Mutations at a modelled interface between a nanobody and NifZ

The nanobody covered a surface of the bacterial nitrogen fixation protein NifZ made of several β-strands and their adjoining loops, with a mixture of aromatic, small and acidic residues. All structures and binding effects described here were predicted by computation, and none was measured.

Target sequence: MKISRDSDVIEIDKEPVFDYGQKVRSSKNIRNDGTYRGKEIGEILVKKGDIGYVTSIGTFLQQFYIYGVDFYEQGNVVGMKAKELEPIEEESHA

Starting binder sequence: QVQLQESGGGLVQAGGSLRLSCAASGSIDNSNSVGWYRQAPGKQREFVAISVNGRTRVAGSVKGRFTISRDNAKNTVYLQMNSLEPEDTAVYYCNVIKDWVAYWGQGTQVTVSA

A model of the two together, with the target as the first chain:
């Protein structure tokens, strides 16, 4: 049997790549497409390079994870896909 | 809609301890992110600690000295601050993330003297 659409991105079959509380950086600008309450359509919610912490992990269309990220400098909590985020290594003590 | 009120700040000697509280007007549970941030005069607000879904993380500069905790039955978040240093002097803010909205308190002043 050929399952050609199994090669489409179905992320939720694997563990989330980011965990709750993880420090992340946005890899792109994100504008409000009308789904973010209390903001104008087209308003910048996240700037590339903004730092935030993962506050929720959900799923979209039963296909991929959506990470709720608190971008505390901008004051916005924004849902992000894994490819829109980069991990930031935690400061550690040896 | 959540209103937050921090308390427990004050003047403390270096090496001392202080426990901050943040009372929320609405219910919170483990899925709601709670956090502490601080801002010293002339500096950017910086991350201190976060608790969400059983995970906790603290900034490297306070690791081993500060501990975030929560009592969801009381809708209260805590920051236990031990081994305080003058560099910890700042206004401390709590936040809660609920329904995709960040709520912030007004802040409580912590001053650490030599």
């Amino acid at each position: 049997m050929k399952i050609s659409r199994d090669s489409d991105v179905i992320e939720i079959d694997k563990e989330p790549v980011f965990d709750y509380g993880q420090k992340v950086r946005s890899s792109k600008n994100i504008r409000n497409d009308g789904t973010y309450r209390g903001k104008e359509i087209g308003e910048i919610l996240v700037k590339k390079g903004d730092i935030g912490y993962v506050t929720s992990i959900g799923t979209f269309l039963q296909q991929f994870y959506i990470y709720g990220v608190d971008f505390y400098e901008q004051g916005n909590v924004v849902g992000m896909k894994a490819k829109e985020l980069e991990p930031i290594e935690e400061e550690s003590h040896a | 809609q959540v209103q937050l009120q921090e308390s427990g700040g004050g003047l403390v000697q270096a090496g001392g301890s202080l426990r901050l509280s943040c009372a929320a007007s609405g219910s919170i549970d483990n899925s709601n992110s709670v956090g502490w941030y601080r801002q010293a005069p002339g500096k950017q607000r910086e991350f201190v600690a976060i608790s969400v879904n059983g995970r906790t993380r603290v900034a490297g500069s306070v690791k081993g000295r500060f501990t975030i905790s929560r009592d969801n039955a009381k809708n209260t978040v805590y920051l236990q601050m031990n081994s305080l240093e003058p560099e910890d002097t700042a206004v401390y803010y709590c936040n809660v993330i609920k329904d995709w909205v960040a709520y912030w308190g007004q802040g409580t002043q912590v001053t650490v003297s030599a």

Residues were numbered sequentially along each chain, without an antibody numbering scheme. All mutations were in the binder. Each variant was built from, and compared with, the best design available at that point, called the reference.

(1) Asn95 in CDR3, which hydrogen-bonded to target Asp70, was changed to His. Following this mutation, the binder was predicted to bind more strongly, and it became the reference. His95 kept the hydrogen bond and also rested against Asp70. The imidazole ring probably helped by adding contact surface while still offering a donor to the carboxylate.

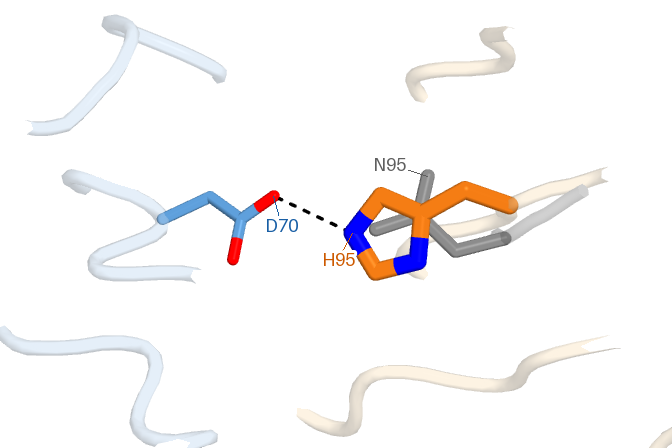
Asn95 to His beside target Asp70, with the old side chain in gray, the new one in orange and the target residue in blue. Each close-up shows one of several predicted models, with close polar atoms joined by dashes; the text follows the consensus of the predictions, so the two can differ.

(2) Val52 to Ile in CDR2 was combined with Ile97 to Thr in CDR3. Val52 had contacted target Tyr20 and Thr55, and Ile97 target Asp70 and Val77. The pair hurt predicted binding severely and was discarded. Ile52 kept Tyr20 but exchanged Thr55 for Ser56, while Thr97 only grazed Thr55 and Val77. Added bulk at 52 or lost hydrophobic surface at 97 could have been responsible.

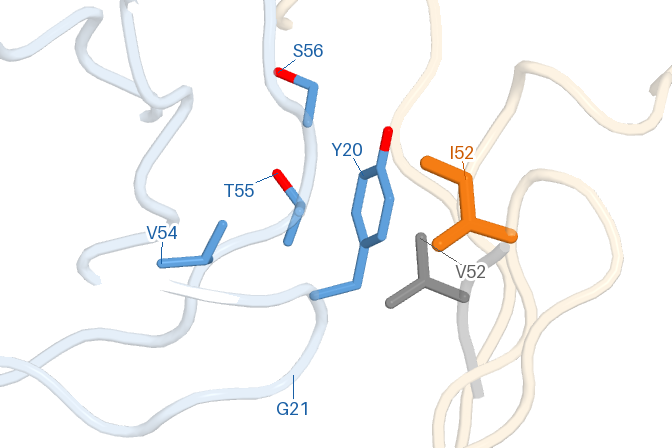
Val52 to Ile with target Tyr20, Gly21, Val54, Thr55 and Ser56.

(3) Ile97, which lay against target Asp70 and Val77, was changed to Leu alone. Predicted target engagement was greatly reduced, and Ile97 was retained. Leu97 touched Thr55 and Val77 but no longer Asp70, and binder residues Ile50, Val52 and His95 also lost packing. Since Leu and Ile are similar in size and hydrophobicity, shape was the likely cause: Leu branches one carbon farther from the backbone.

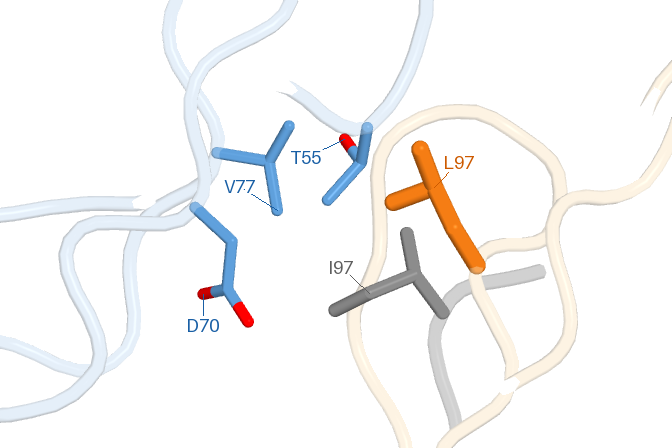
Ile97 to Leu with target Thr55, Asp70 and Val77.

(4) Ser31 to Arg in CDR1 was paired with Asn53 to Ile in CDR2. Ser31 had just brushed target Thr55, whereas Asn53 had both hydrogen-bonded to and rested on target Tyr20. The variant behaved as a compromised binder in the prediction and was dropped. Arg31 found no stable partner, and Ile53 touched Tyr20 without the hydrogen bond. Binder Val52 and Arg55 lost packing against Thr55 and Asp19, respectively, suggesting a disturbance of CDR2 that could not be assigned to either mutation.

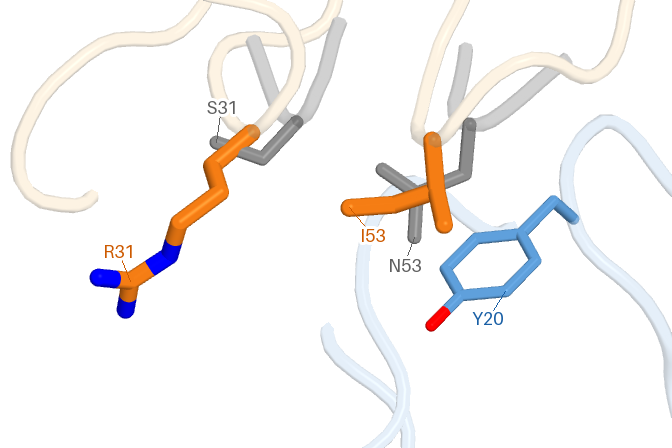
Asn53 to Ile and Ser31 to Arg, shown with target Tyr20.

(5) Ile50 to Asp and Arg57 to Leu replaced CDR2 residues that both contacted target Gly21. After these mutations, the binder was expected to bind far more weakly, and neither was kept. No reliable binding geometry emerged. Burying a carboxylate in place of Ile50 may have been costly, particularly with a positive charge also removed near acidic target residues.

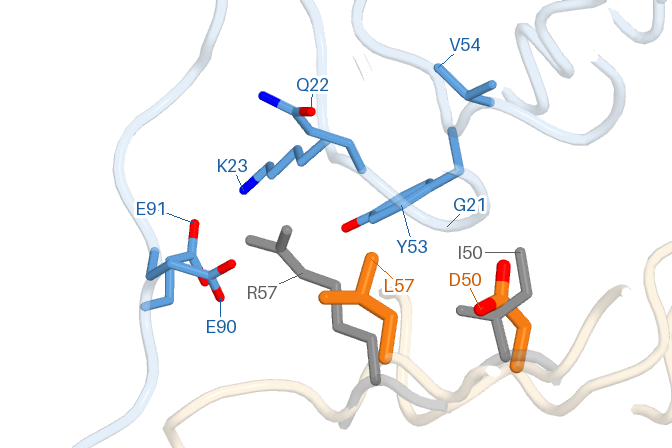
Arg57 to Leu and Ile50 to Asp, laid onto the reference pose near target Gly21, Gln22, Lys23, Tyr53 and Glu90.

(6) Val52 to Asp was combined with Arg55 to Phe in CDR2. Val52 had touched target Tyr20 and Thr55, and Arg55 had lain against target Tyr20 and Asp19, forming a salt bridge with the latter. These changes harmed predicted binding and were not adopted. The binder shifted, with Asp52 hydrogen-bonding to Tyr20 and Phe55 resting on it, while framework Tyr37 moved from target Tyr72 to Tyr53. The new hydrogen bond apparently did not compensate for the lost salt bridge and altered packing.

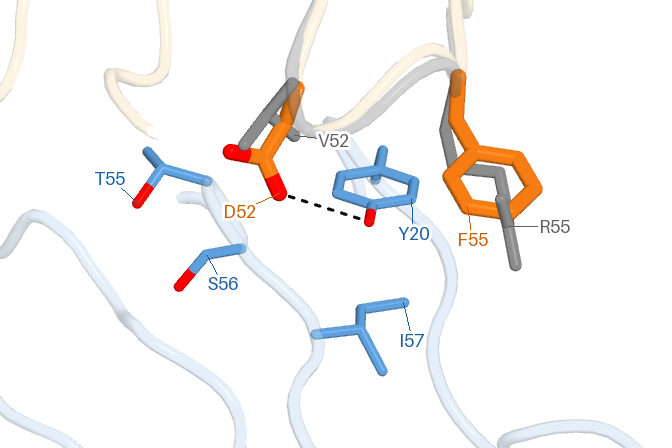
Val52 to Asp and Arg55 to Phe near target Tyr20, Thr55, Ser56 and Ile57, with the old binder laid onto the new pose.

(7) Ser31 to Gly was paired with Ala102 to Asp in CDR3. The original residues had made only marginal contact with target Thr55 and Val77, respectively. Modelled engagement fell far below that of the reference, which was retained. The complex could not be placed with confidence. A charge beside hydrophobic Val77 or extra flexibility in CDR1 might have explained this, but the pair alone could not distinguish them.

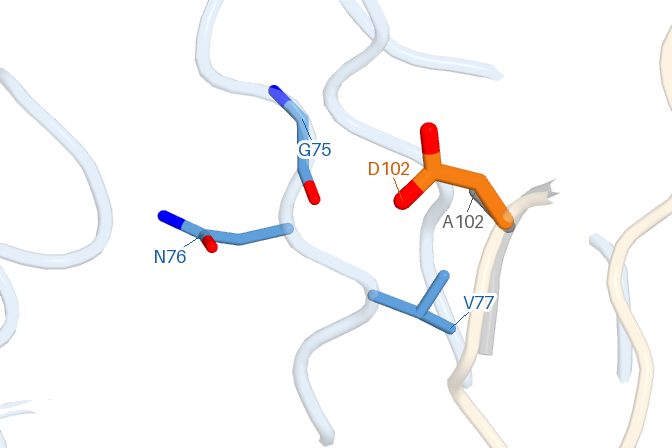
Ala102 to Asp, laid onto the reference pose near target Gly75, Asn76 and Val77.

(8) Arg55 to Asn was combined with Arg57 to Lys. Arg55 had contacted target Tyr20 and formed the salt bridge with Asp19, and Arg57 had touched target Gly21. The variant was modelled as a severely impaired binder and set aside. Asn55 kept only Tyr20, and Lys57 took over the salt bridge in a shifted pose that separated binder Ser33, Tyr37 and Ile50 from their former partners. Supplying the charge from another position thus seemed a poor substitute for the original arrangement.

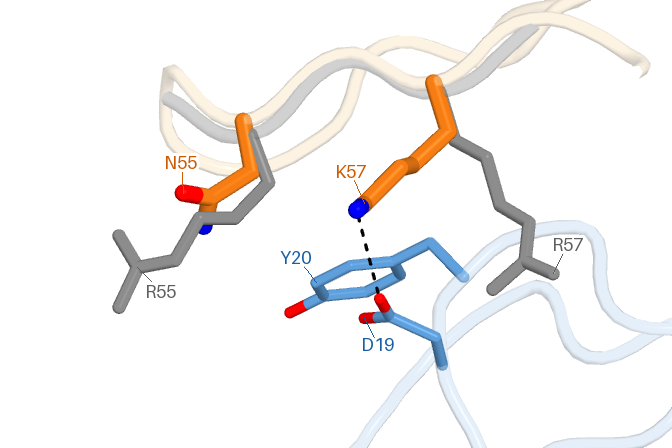
Arg57 to Lys and Arg55 to Asn near target Asp19 and Tyr20, with the old binder laid onto the new pose.

(9) Ser33 to Asp in CDR1 was paired with His95 to Ala. Ser33 had rested on target Thr55, and His95 had hydrogen-bonded to and lain against target Asp70. With both mutations, predicted binding was much weaker, and the reference stood. No dependable pose was obtained. Ala could not donate a side-chain hydrogen bond to Asp70, and Asp33 brought negative charge toward the same region, so either might have contributed.

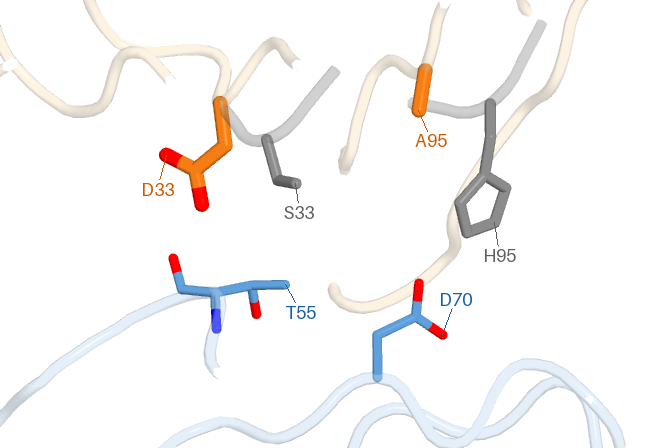
Ser33 to Asp and His95 to Ala with target Thr55 and Asp70.

(10) Ser31, in slight contact with target Thr55, was changed to Gly alone. This left predicted binding essentially unchanged, and Ser31 was retained. Gly31 still skimmed Thr55, and binder Arg57 gained contact with target Tyr53. The serine side chain therefore appeared dispensable, which pointed to Asp102 as the likelier cause of the loss in variant 7.

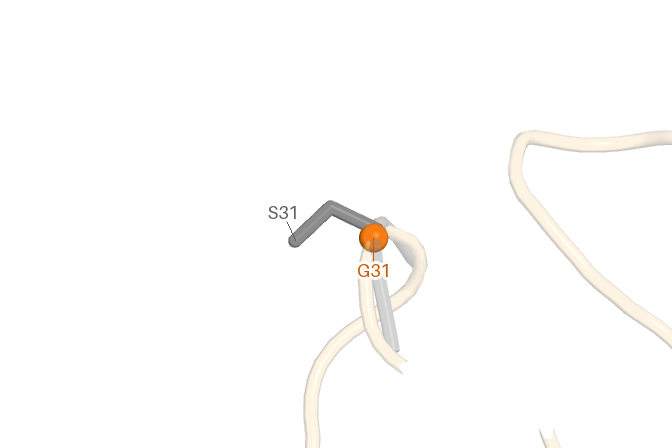
Ser31 to Gly, with no target residue close enough to be drawn.

(11) Ile97, positioned against target Asp70 and Val77, was changed to Glu. The computed effect on engagement was a large reduction, and the mutation was discarded. Glu97 hydrogen-bonded to target Thr55 and Ser56 and still touched Val77, but the pose shifted, and binder Tyr37, Ile50 and Val52 lost their contacts with Tyr72, Gly21 and Thr55, respectively. Repulsion from Asp70 and the loss of a compact hydrophobic side chain probably outweighed the new bonds.

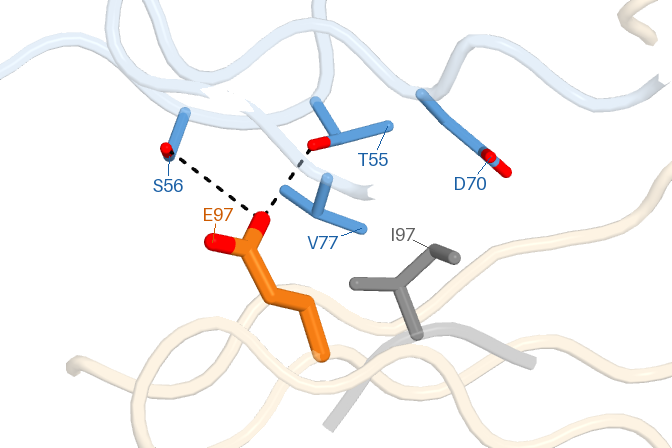
Ile97 to Glu with target Thr55, Ser56, Asp70 and Val77.

(12) Asn53 to Trp was combined with Arg55 to Asn. Both original residues had touched target Tyr20, with Asn53 hydrogen-bonding to it and Arg55 also forming the salt bridge to Asp19. The variant behaved as a much poorer binder in the model and was not kept. Both new side chains contacted Tyr20, but the hydrogen bond and salt bridge were gone, and binder Val52 left target Thr55. A larger aromatic surface apparently could not offset these losses.

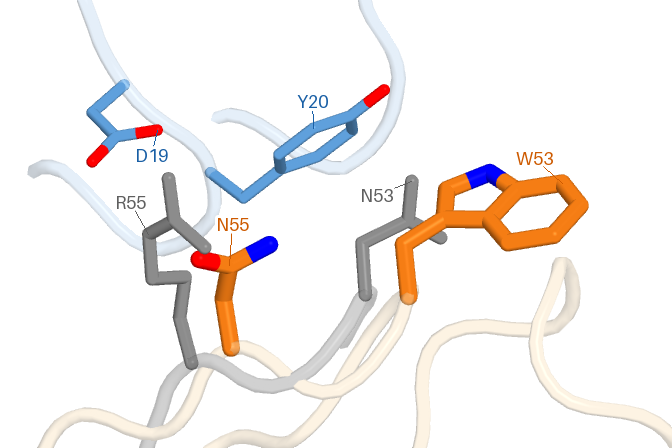
Arg55 to Asn and Asn53 to Trp with target Asp19 and Tyr20.

(13) Val52 to Phe was paired with Trp100 to Thr in CDR3. Val52 had contacted target Tyr20 and Thr55, while Trp100 had covered target Gly68, Val77, Val78 and Gly79. Following these mutations, the binder was predicted to bind far more weakly, and both were dropped. The model did not settle on a credible complex. Thr was probably too small to cover the flat, glycine-containing patch, and Phe may have crowded the space at 52; their effects were not separated.

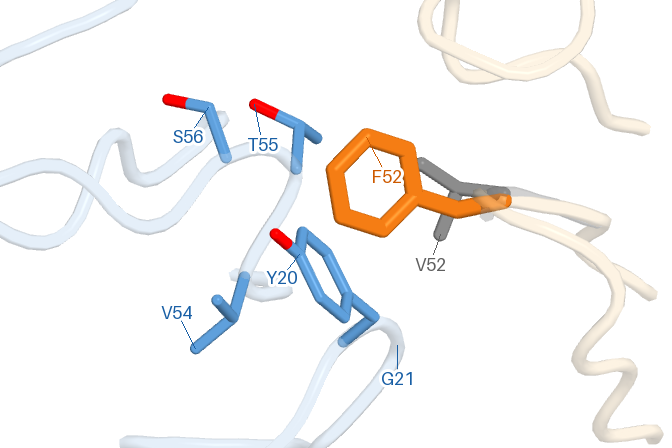
Val52 to Phe, laid onto the reference pose near target Tyr20, Gly21, Val54, Thr55 and Ser56.

(14) Asn53 to Met was combined with Ile97 to Val. Asn53 had touched and hydrogen-bonded to target Tyr20, and Ile97 had contacted target Asp70 and Val77. The pair helped predicted binding, and this variant, which also carried His95, became the reference. Met53 lay against Tyr20 without a hydrogen bond, Val97 touched Thr55 as well as Asp70 and Val77, and binder Arg57 gained target Tyr53. Flexible Met may have suited the aromatic ring, and Val preserved the nonpolar, β-branched character of Ile, but neither could be credited individually.

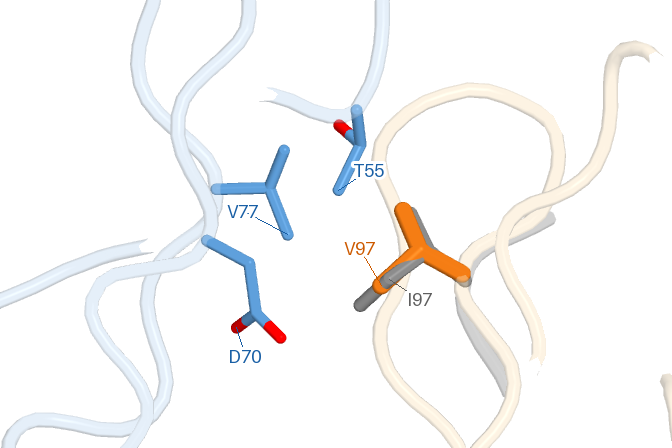
Ile97 to Val with target Thr55, Asp70 and Val77.

(15) Arg55 to Ser was paired with Val101 to Pro in CDR3. Arg55 had contacted target Tyr20 and formed the salt bridge with Asp19, whereas Val101 had only grazed target Val77. Predicted engagement was reduced relative to the new reference, which was retained. Ser55 hydrogen-bonded to the Tyr20 backbone, and Pro101 made no lasting contact. Binder Trp100 left target Gly68 and Gly79 and reached Tyr36. Both the missing salt bridge and a reshaping of CDR3 by proline were plausible causes.

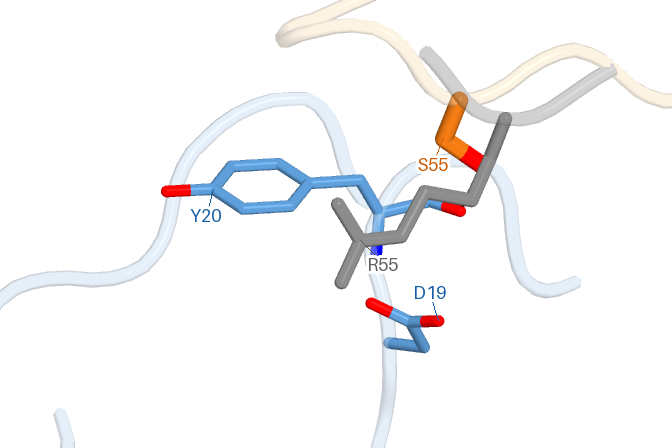
Arg55 to Ser with target Asp19 and Tyr20.

(16) Val58 to Ile in CDR2 was combined with His95 to Tyr. Val58 had no persistent target contact, while His95 had rested on and hydrogen-bonded to target Asp70. The variant was computed to be a greatly compromised binder and was discarded. Ile58 also lacked a partner, Tyr95 scarcely reached Asp70, and binder Val97 lost its contact with that residue. Tyr was probably too long to place its hydroxyl on the carboxylate, although a contribution from Ile58 was not excluded.

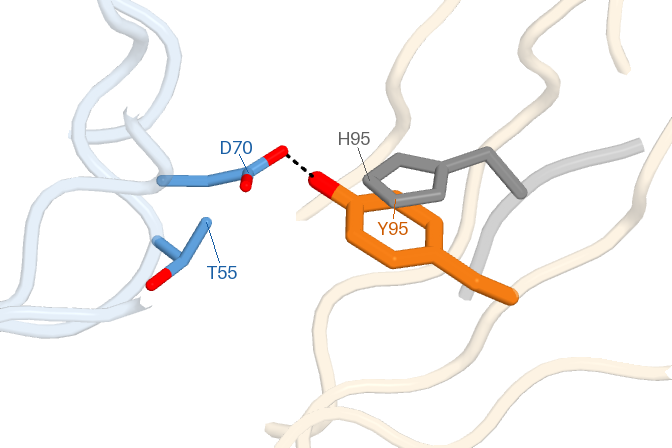
His95 to Tyr with target Thr55 and Asp70.

(17) Arg57 was changed to Trp. In the current reference, it had hydrogen-bonded to the backbone of target Gly21, touched Tyr53 and formed a salt bridge with Glu90. After this mutation, the binder was expected to bind about as strongly as before, and Arg57 was retained. Trp57 hydrogen-bonded to the Tyr20 backbone and lay against target Gly21, Gln22 and His93. The indole's broad surface and hydrogen-bond donor seemed to compensate for the salt bridge.

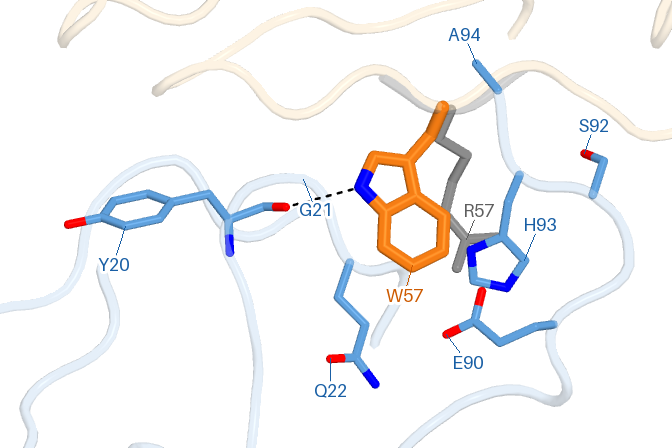
Arg57 to Trp with target Tyr20, Gly21, Gln22, Glu90 and His93.

(18) Val58, which had no consistent partner on the target, was changed to Gly. This made no appreciable difference to predicted binding and was not carried forward. Gly58 came into faint contact with target Glu90, and binder Arg57 exchanged Tyr53 for Gly21 and Gln22. The valine side chain appeared to contribute little to the interface.

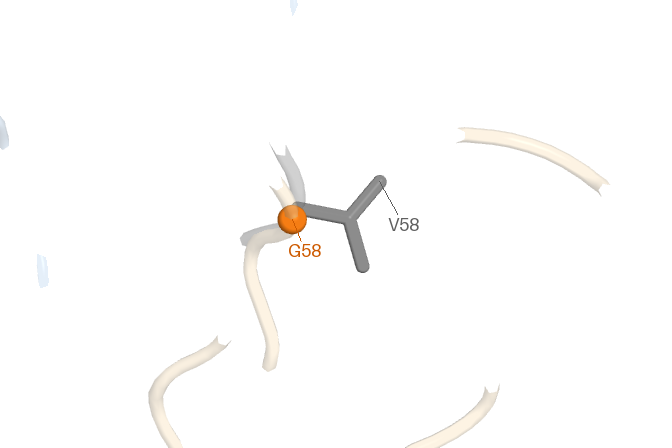
Val58 to Gly, with no target residue near enough to be drawn.

(19) Ala59 in CDR2, which had lightly touched target Glu90, was changed to Pro. Modelled engagement was comparable to that of the reference, which was kept. Pro59 made no sustained contact, and binder Arg57 lost its packing against target Tyr53. This peripheral position probably had room for a more rigid residue but gained nothing from it.

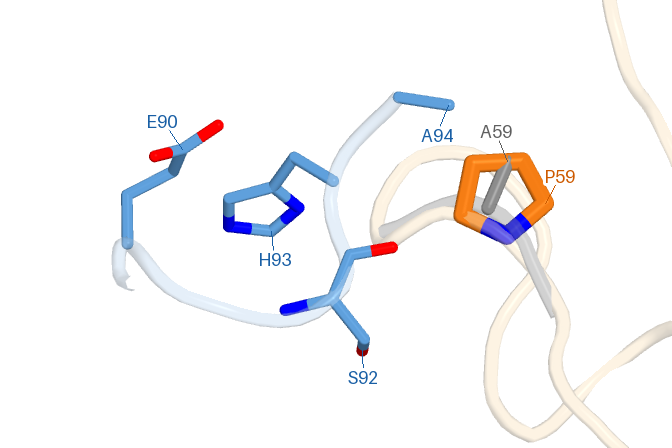
Ala59 to Pro with target Glu90, Ser92, His93 and Ala94.

The best design overall was variant 14, carrying Asn53 to Met, Asn95 to His and Ile97 to Val. It was predicted to bind better than the starting nanobody, and its interface was modelled with confidence.

Final binder sequence: QVQLQESGGGLVQAGGSLRLSCAASGSIDNSNSVGWYRQAPGKQREFVAISVMGRTRVAGSVKGRFTISRDNAKNTVYLQMNSLEPEDTAVYYCHVVKDWVAYWGQGTQVTVSA

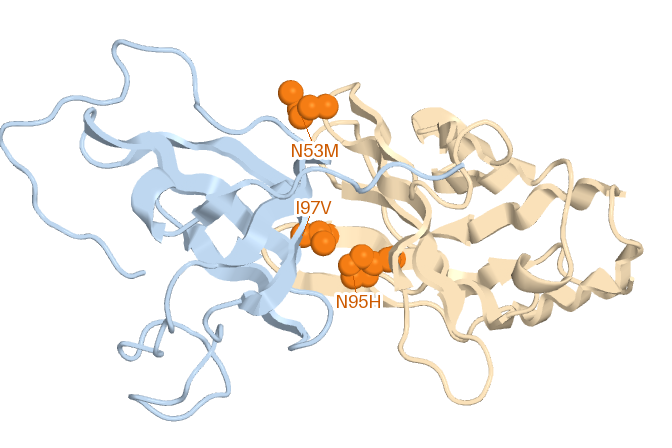
The whole final complex, with the target in pale blue, the binder in pale orange and the side chains that differ from the start as orange spheres.

At the target patch around Asp70 and Val77, the predictions favored a hydrogen-bond donor of moderate size at binder position 95, preferably His, and a nonpolar β-branched residue, Val or Ile, at 97. Trp100 covered target Gly68 and Val77 through Gly79. Around target Asp19, Tyr20 and Gly21, they favored keeping hydrophobic Ile50 and Val52, with Met53 against the tyrosine and Arg55 supplying the salt bridge. Every variant that replaced Ile50, Val52, Arg55 or Trp100 fared worse, although each also carried a second mutation. Binder Ser33, Tyr37 and Phe47 completed the interface against target Thr55, Tyr72 and Tyr53, respectively.

The edges appeared more tolerant, accepting Arg or Trp at binder position 57, Gly at 31 or 58, and Pro at 59. The predictions argued against Leu or Glu at 97 and, less directly, against Ala or Tyr at 95 and extra bulk at 52. Every variant that introduced an acidic residue was disfavored, as was every shifted pose, even when new hydrogen bonds formed. Overall, the models favored closely fitting side chains that preserved the pose and the polar contacts with target Asp19 and Asp70.